The target was a bacterial DUF1499 domain-containing protein, possibly a single domain of it. Its binding site consisted mostly of loops, with contributions from strand and helix.

Target sequence: MGACPAAPKCVSSDENRPAHKVSPFEIVVPAAEAWRIVRSLVSDLPRTQIVTATSDYIHAECSSRIFGFIDDLELHLRASQGIIAVRSVARLGYSDLGVNRRRVERLRALLRGRGVIK

Starting design, a helical minibinder of 94 residues: QKKIDLNKMKNLYLKLLEKLSKKDKKELAKKLAKAEDEGTEKSLKEFFDLSKKFVRKYFGSKSKDIKEFLKFLDIFYKALVNNPDININDIFSN

Predicted structure:
Amino acid sequence: MGACPAAPKCVSSDENRPAHKVSPFEIVVPAAEAWRIVRSLVSDLPRTQIVTATSDYIHAECSSRIFGFIDDLELHLRASQGIIAVRSVARLGYSDLGVNRRRVERLRALLRGRGVIK
Amino acid sequence: QKKIDLNKMKNLYLKLLEKLSKKDKKELAKKLAKAEDEGTEKSLKEFFDLSKKFVRKYFGSKSKDIKEFLKFLDIFYKALVNNPDININDIFSN
Repeated sequence: MGACPAAPKCVSSDENRPAHKVSPFEIVVPAAEAWRIVRSLVSDLPRTQIVTATSDYIHAECSSRIFGFIDDLELHLRASQGIIAVRSVARLGYSDLGVNRRRVERLRALLRGRGVIK
Repeated sequence: QKKIDLNKMKNLYLKLLEKLSKKDKKELAKKLAKAEDEGTEKSLKEFFDLSKKFVRKYFGSKSKDIKEFLKFLDIFYKALVNNPDININDIFSN
């Protein structure tokens, strides 16, 4: 997953800059099980279409409900570290009004609700 | 049969977001989050009313482009109230 642009429209678990940083998803079940659940949850997110999915990577396009702006959601399974790395970024504009951070935290809540992550 | 330039409207909204003060941006983000979470007519109205207020504050209301943008926001709000799952591209196509 690439680095965030400087603009406040991107969050990533690979970022150290506080304006862009989110925690990775810390998995608490076998990695293959976590990955199947993550893929299912992402495919069921509203206005979300998976573009690429492999054994350890997902790229999905998410459109905002109100203006139809496209954001990119990326997930990377890092089984040896017991985490799923995440990045969410708006394609256009300077500011996303916090949409991408809220998307990541909503996904975190869904995964916690399934008992998949801490 | 006048076709609304959706890309122009989206670009104007992005320009608004660049001009917003820190305080105004925080207020608009709060209304957006509420509209996304609740999806009610009231929460949508609060978000679109605040958006129009900021359009007038930062761009005025005299230019033809800004008048069209305010009208676009009203049309879009009403379309979302009538069909919450509507795609913006479907509202303004053909």

One stretch of the target site ran from R65 through I66, F67 and G68 to F69. A second supplied L92, G93, Y94, S95 and L97, while the helical part added V99, R102 and R106.

All structures and effects on binding described here were computed rather than measured, so they are at best plausible estimates. Each round edited the working design, meaning the best binder up to that point, and was compared with it.

## Round 1: L17→Y

The edit L17→Y gave a predicted loss and was dropped. In helix 1 of the binder, the leucine had rested against target L97, whereas the tyrosine variant could not be placed reliably on the target. A larger ring with a polar tip probably fitted this aliphatic contact poorly.

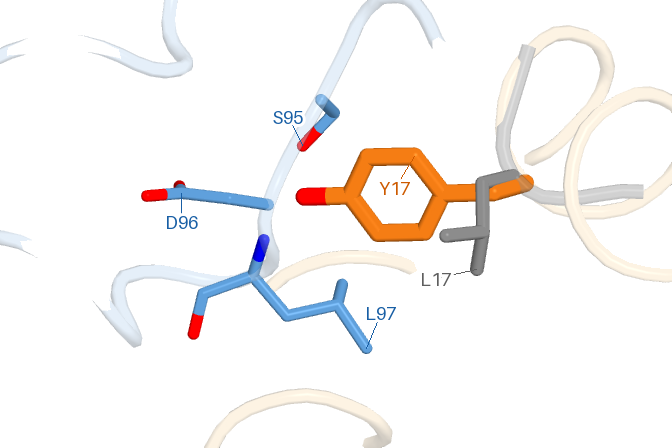
L17→Y is laid onto the earlier design's pose near target S95, D96 and L97, with the old side chain gray, the new one orange and target residues blue. These views use one predicted model apiece and draw its polar contacts as dashes; the description keeps to bonds found in a majority of the models.

## Round 2: F47→Y, F72→W, L80→M

With F47→Y, F72→W and L80→M together, predicted binding was essentially unchanged, and none was kept. In helix 3, binder Y47 retained target I66 but lost F67. In helix 4, W72 also lost target F67, while M80 settled against target R65 and I66, which the leucine had only grazed. Binder Y13 gained target F69, so gains and losses may have cancelled.

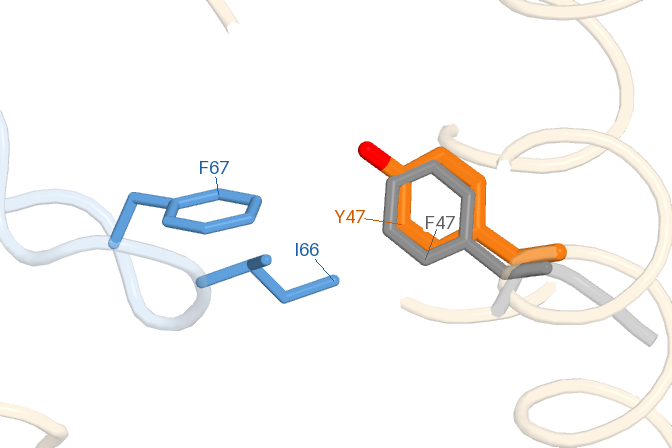
F47→Y is shown beside target I66 and F67.

## Round 3: L32→P

L32→P came out far behind in the prediction and was discarded. From helix 2, the leucine had bridged target I66 and L97, and with proline no dependable complex emerged. Proline lacks the backbone hydrogen bond donor that a helix relies on, so it likely distorted helix 2 as well as removing hydrophobic surface.

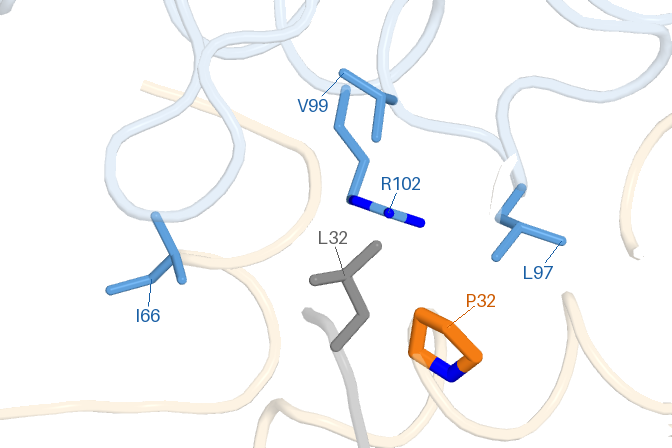
L32→P is shown with target I66, L97, V99 and R102.

## Round 4: F76→Y

F76→Y improved predicted binding and entered the working design. The ring in helix 4 still lay against target I66 and F67, and the tyrosine added a hydrogen bond to the backbone of F67. A polar contact gained without sacrificing packing plausibly explained the benefit. Elsewhere, binder K10 and Y13 gained packing with target F67 and F69 respectively, and binder E36 moved its salt bridge from target R102 to target R47.

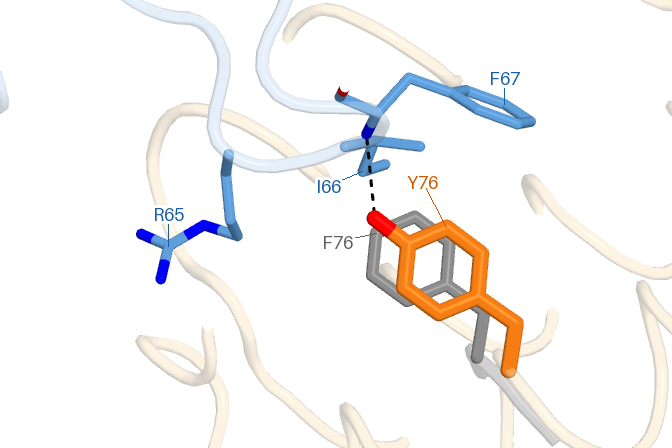
F76→Y is shown beside target R65, I66 and F67.

## Round 5: D37→G

D37→G was inferior by the score, so aspartate stayed. This helix 2 residue had formed a salt bridge with target R106, whereas glycine made no lasting contact. Several other contacts shifted, but the missing charge pair and glycine's weak preference for helices were the likely costs.

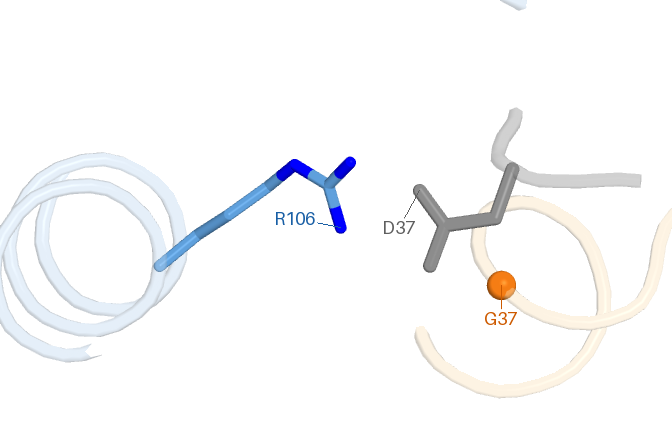
D37→G is shown with target R106.

## Round 6: K10→E

K10→E produced a large predicted loss and was rejected. The helix 1 lysine had lain along target F67 and F69 and hydrogen bonded to the F67 backbone; the variant's placement was uncertain. Glutamate is shorter, oppositely charged and unable to donate a hydrogen bond from its side chain, any of which could have mattered.

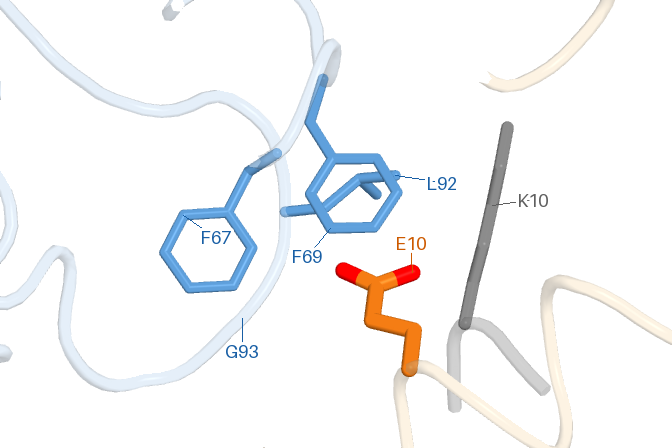
K10→E is shown with target F67, F69, L92 and G93.

## Round 7: L17→M, E36→S, L80→V

Combining L17→M, E36→S and L80→V sharply reduced predicted binding, and all were dropped. No reliable arrangement of the complex was found. Binder E36, in helix 2, had made a salt bridge with target R47, packed against S64 and R65, and hydrogen bonded to the backbone of R65 and I66. Serine was probably too short to sustain this network. However, binder L17 had contacted target L97 and binder L80 had brushed R65 and I66, so no single edit could be blamed.

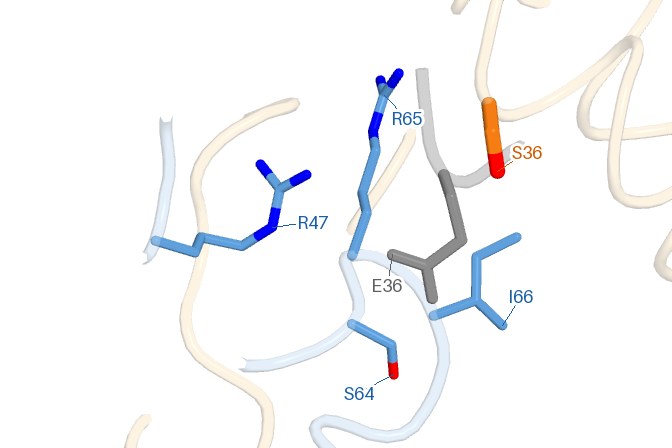
E36→S is shown with target R47, S64, R65 and I66.

## Round 8: K25→R, G39→F, I91→T

The set K25→R, G39→F and I91→T came out ahead in the prediction and was carried forward. In helix 2, binder R25 kept target L97 and also reached Y94. In a binder loop, F39 covered target R65 and I66, where glycine had hardly met R65. Position 91, in helix 5, had no stable contact either way, and binder E36 returned its salt bridge to target R102. The added packing was a plausible cause, although the edits were not tested separately.

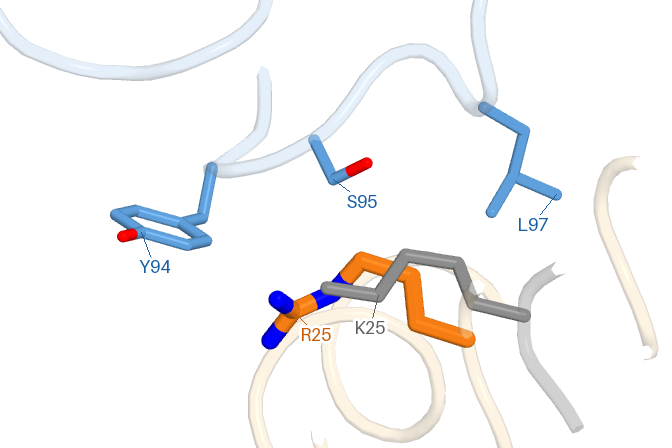
K25→R is shown beside target Y94, S95 and L97.

## Round 9: A29→L

A29→L was far inferior by the score and was not retained. The helix 2 alanine had sat against target L97, but leucine met S95 instead, and binder L17, L28 and L32 all lost L97 as well. The small side chain apparently left room for target L97 to nestle among these leucines, and extra bulk displaced it.

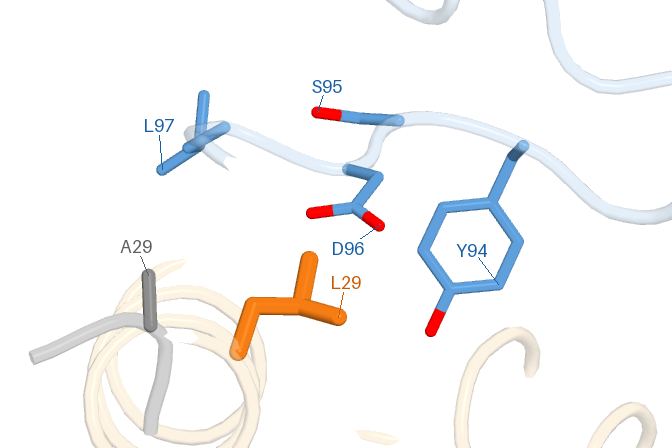
A29→L is shown with target Y94, S95, D96 and L97.

## Round 10: N82→E

N82→E left predicted binding about the same, and the working design kept asparagine. Neither residue at this helix 4 position engaged the target consistently, which probably explained why the added charge mattered so little.

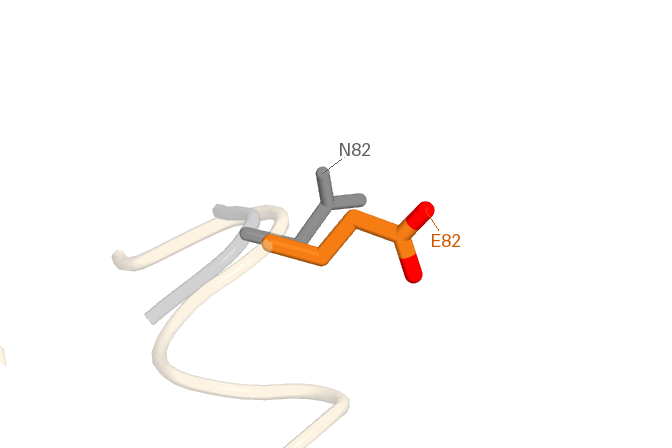
N82→E is shown with no target residue close enough to draw.

## Round 11: R25→Y, A29→S, L44→T

Together, R25→Y, A29→S and L44→T brought a large predicted loss and were set aside. Binder Y25 exchanged target Y94 for S95, kept L97 and hydrogen bonded to its backbone. Binder S29 still touched L97, while T44 in helix 3 gave up a marginal contact with target I66. These modest changes did not explain the size of the loss, though a polar serine against hydrophobic L97 may have contributed.

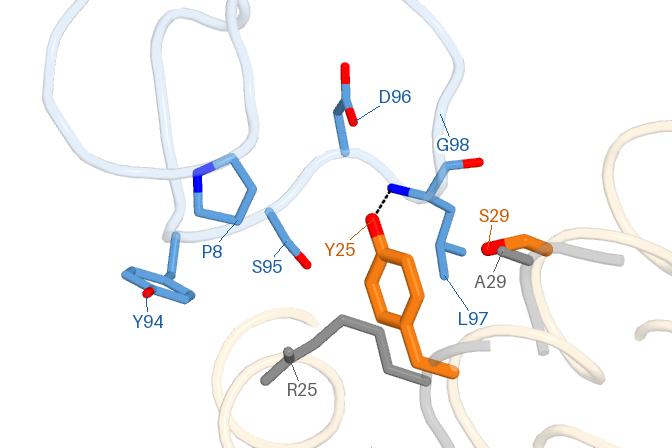
R25→Y and A29→S are shown with target P8 and the stretch from Y94 to G98.

## Round 12: R25→F

R25→F on its own reduced predicted binding, so arginine remained. Like tyrosine before it, phenylalanine contacted target S95 and L97 rather than Y94 and L97, and binder L17 also gained S95. A flexible, positively charged side chain seemed to suit this loop better than a rigid aromatic ring.

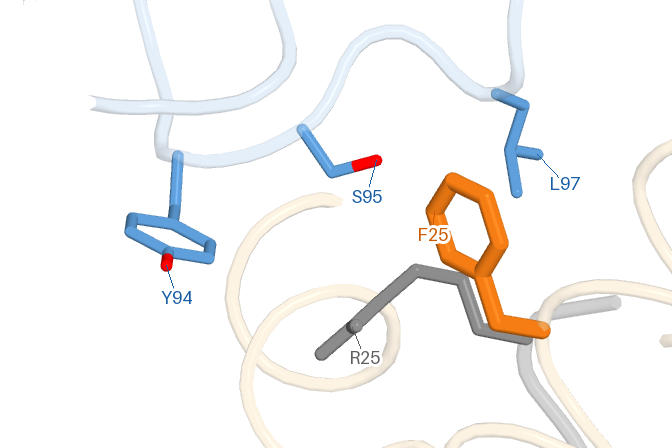
R25→F is shown beside target Y94, S95 and L97.

## Round 13: S51→A

S51→A yielded a predicted gain and joined the working design. Neither residue at this helix 3 position held a target contact, but binder F72 now packed against target F67. The effect was presumably indirect: alanine favors helices more than serine does and may have steadied the fold behind the interface.

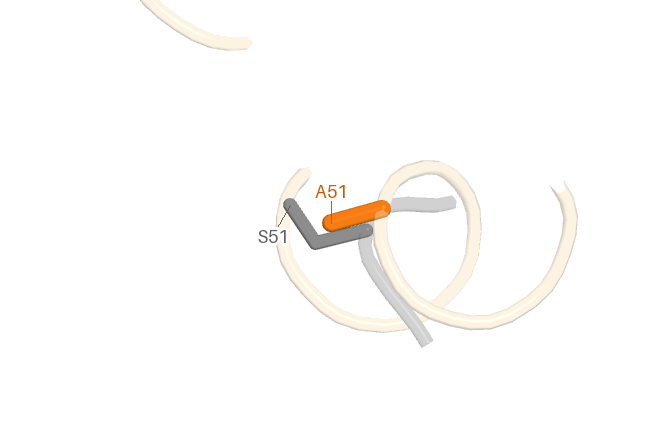
S51→A is shown with no target residue near enough to appear.

## Round 14: F72→L

F72→L fell far behind in the prediction and was dropped. Leucine lost the contact with target F67. Binder E36 also lost its salt bridge to target R102, while binder M9 picked up F67. Tryptophan had lost the same contact in round 2 without a net penalty, albeit alongside other edits, so aromatic bulk here may have mattered for the binder's own packing too.

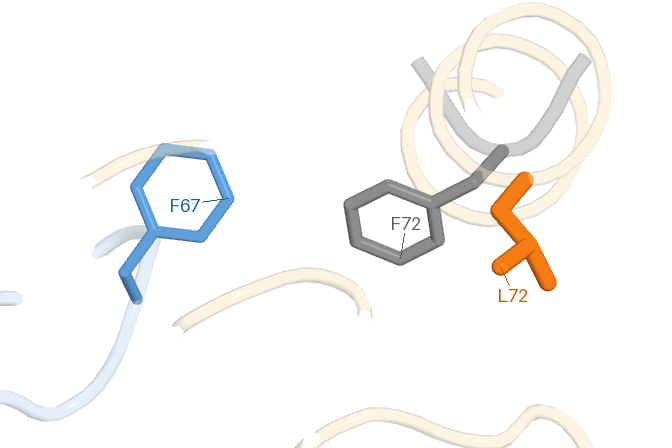
F72→L is shown with target F67.

## Round 15: L80→Q

After L80→Q, predicted binding was reduced, and leucine was retained. Both side chains only skimmed target I66, so the contacts offered no explanation. A polar amide may have been less suited to this part of helix 4.

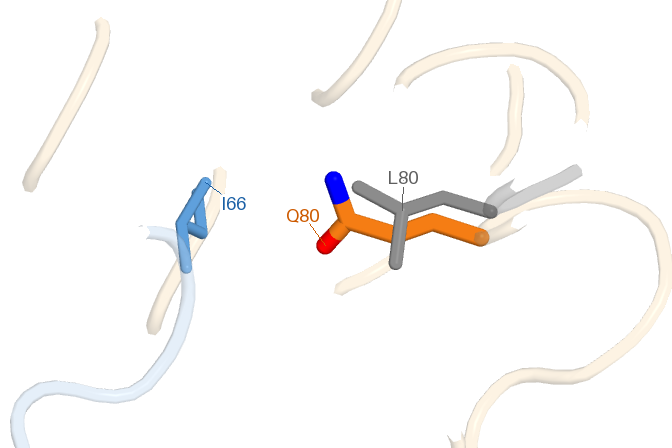
L80→Q is shown near target I66.

## Round 16: Y76→I

Y76→I proved inferior by the score and was not adopted. By this stage the tyrosine packed against target I66 and hydrogen bonded to its backbone, whereas isoleucine scarcely reached it. Binder K10 also shifted its hydrogen bond from the backbone of target F67 to G68. Read with round 4, this suggested that both the ring's reach and its hydroxyl were useful.

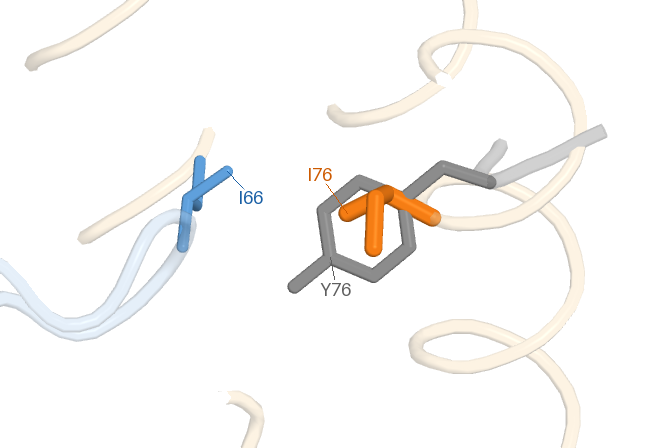
Y76→I is shown beside target I66.

## The resulting design

The best design overall came from round 13 and carried K25→R, G39→F, S51→A, F76→Y and I91→T. It came out far ahead of the starting design in the prediction, with a confidently modelled interface.

Final sequence: QKKIDLNKMKNLYLKLLEKLSKKDRKELAKKLAKAEDEFTEKSLKEFFDLAKKFVRKYFGSKSKDIKEFLKFLDIYYKALVNNPDININDTFSN

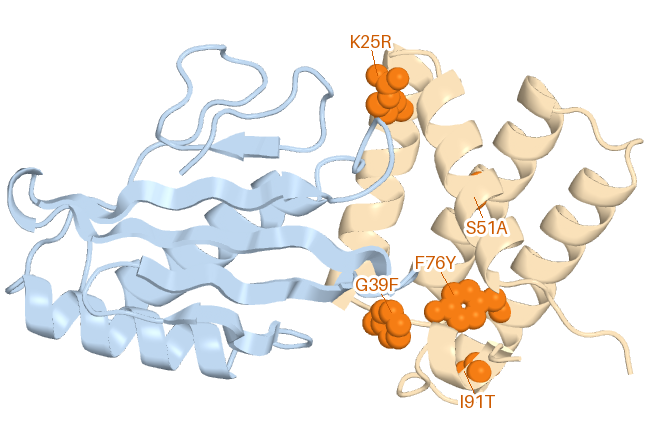
The whole final complex is shown with the target pale blue, the binder pale orange and the side chains that differ from the start as orange spheres.

## What this target wants from a binder

The predictions favored hydrophobic cover for target I66, F67 and F69, supplied by binder Y13, L14, F47, F48, F72, L73, Y76 and I88. Aromatic residues fared best at binder positions 72 and 76, and tyrosine at 76 also bonded to the target backbone. Around target L97, they favored a cradle of binder L17, L28 and L32, with a small alanine at 29.

Around this core, the favored binder used K10 to hydrogen bond to the target backbone, and acidic E36 and D37 near target R102 and R106, although only the E36 salt bridge appeared in the final model. It also had a flexible basic residue at 25, alanine at 51 away from the target, and F39 against target R65, an edit never tested alone.

The predictions argued against proline or glycine at the tested helix 2 positions, extra bulk at binder positions 17 and 29, an aromatic ring at 25, charge reversal at 10, glutamine at 80, and smaller aliphatic replacements for the rings at 72 and 76.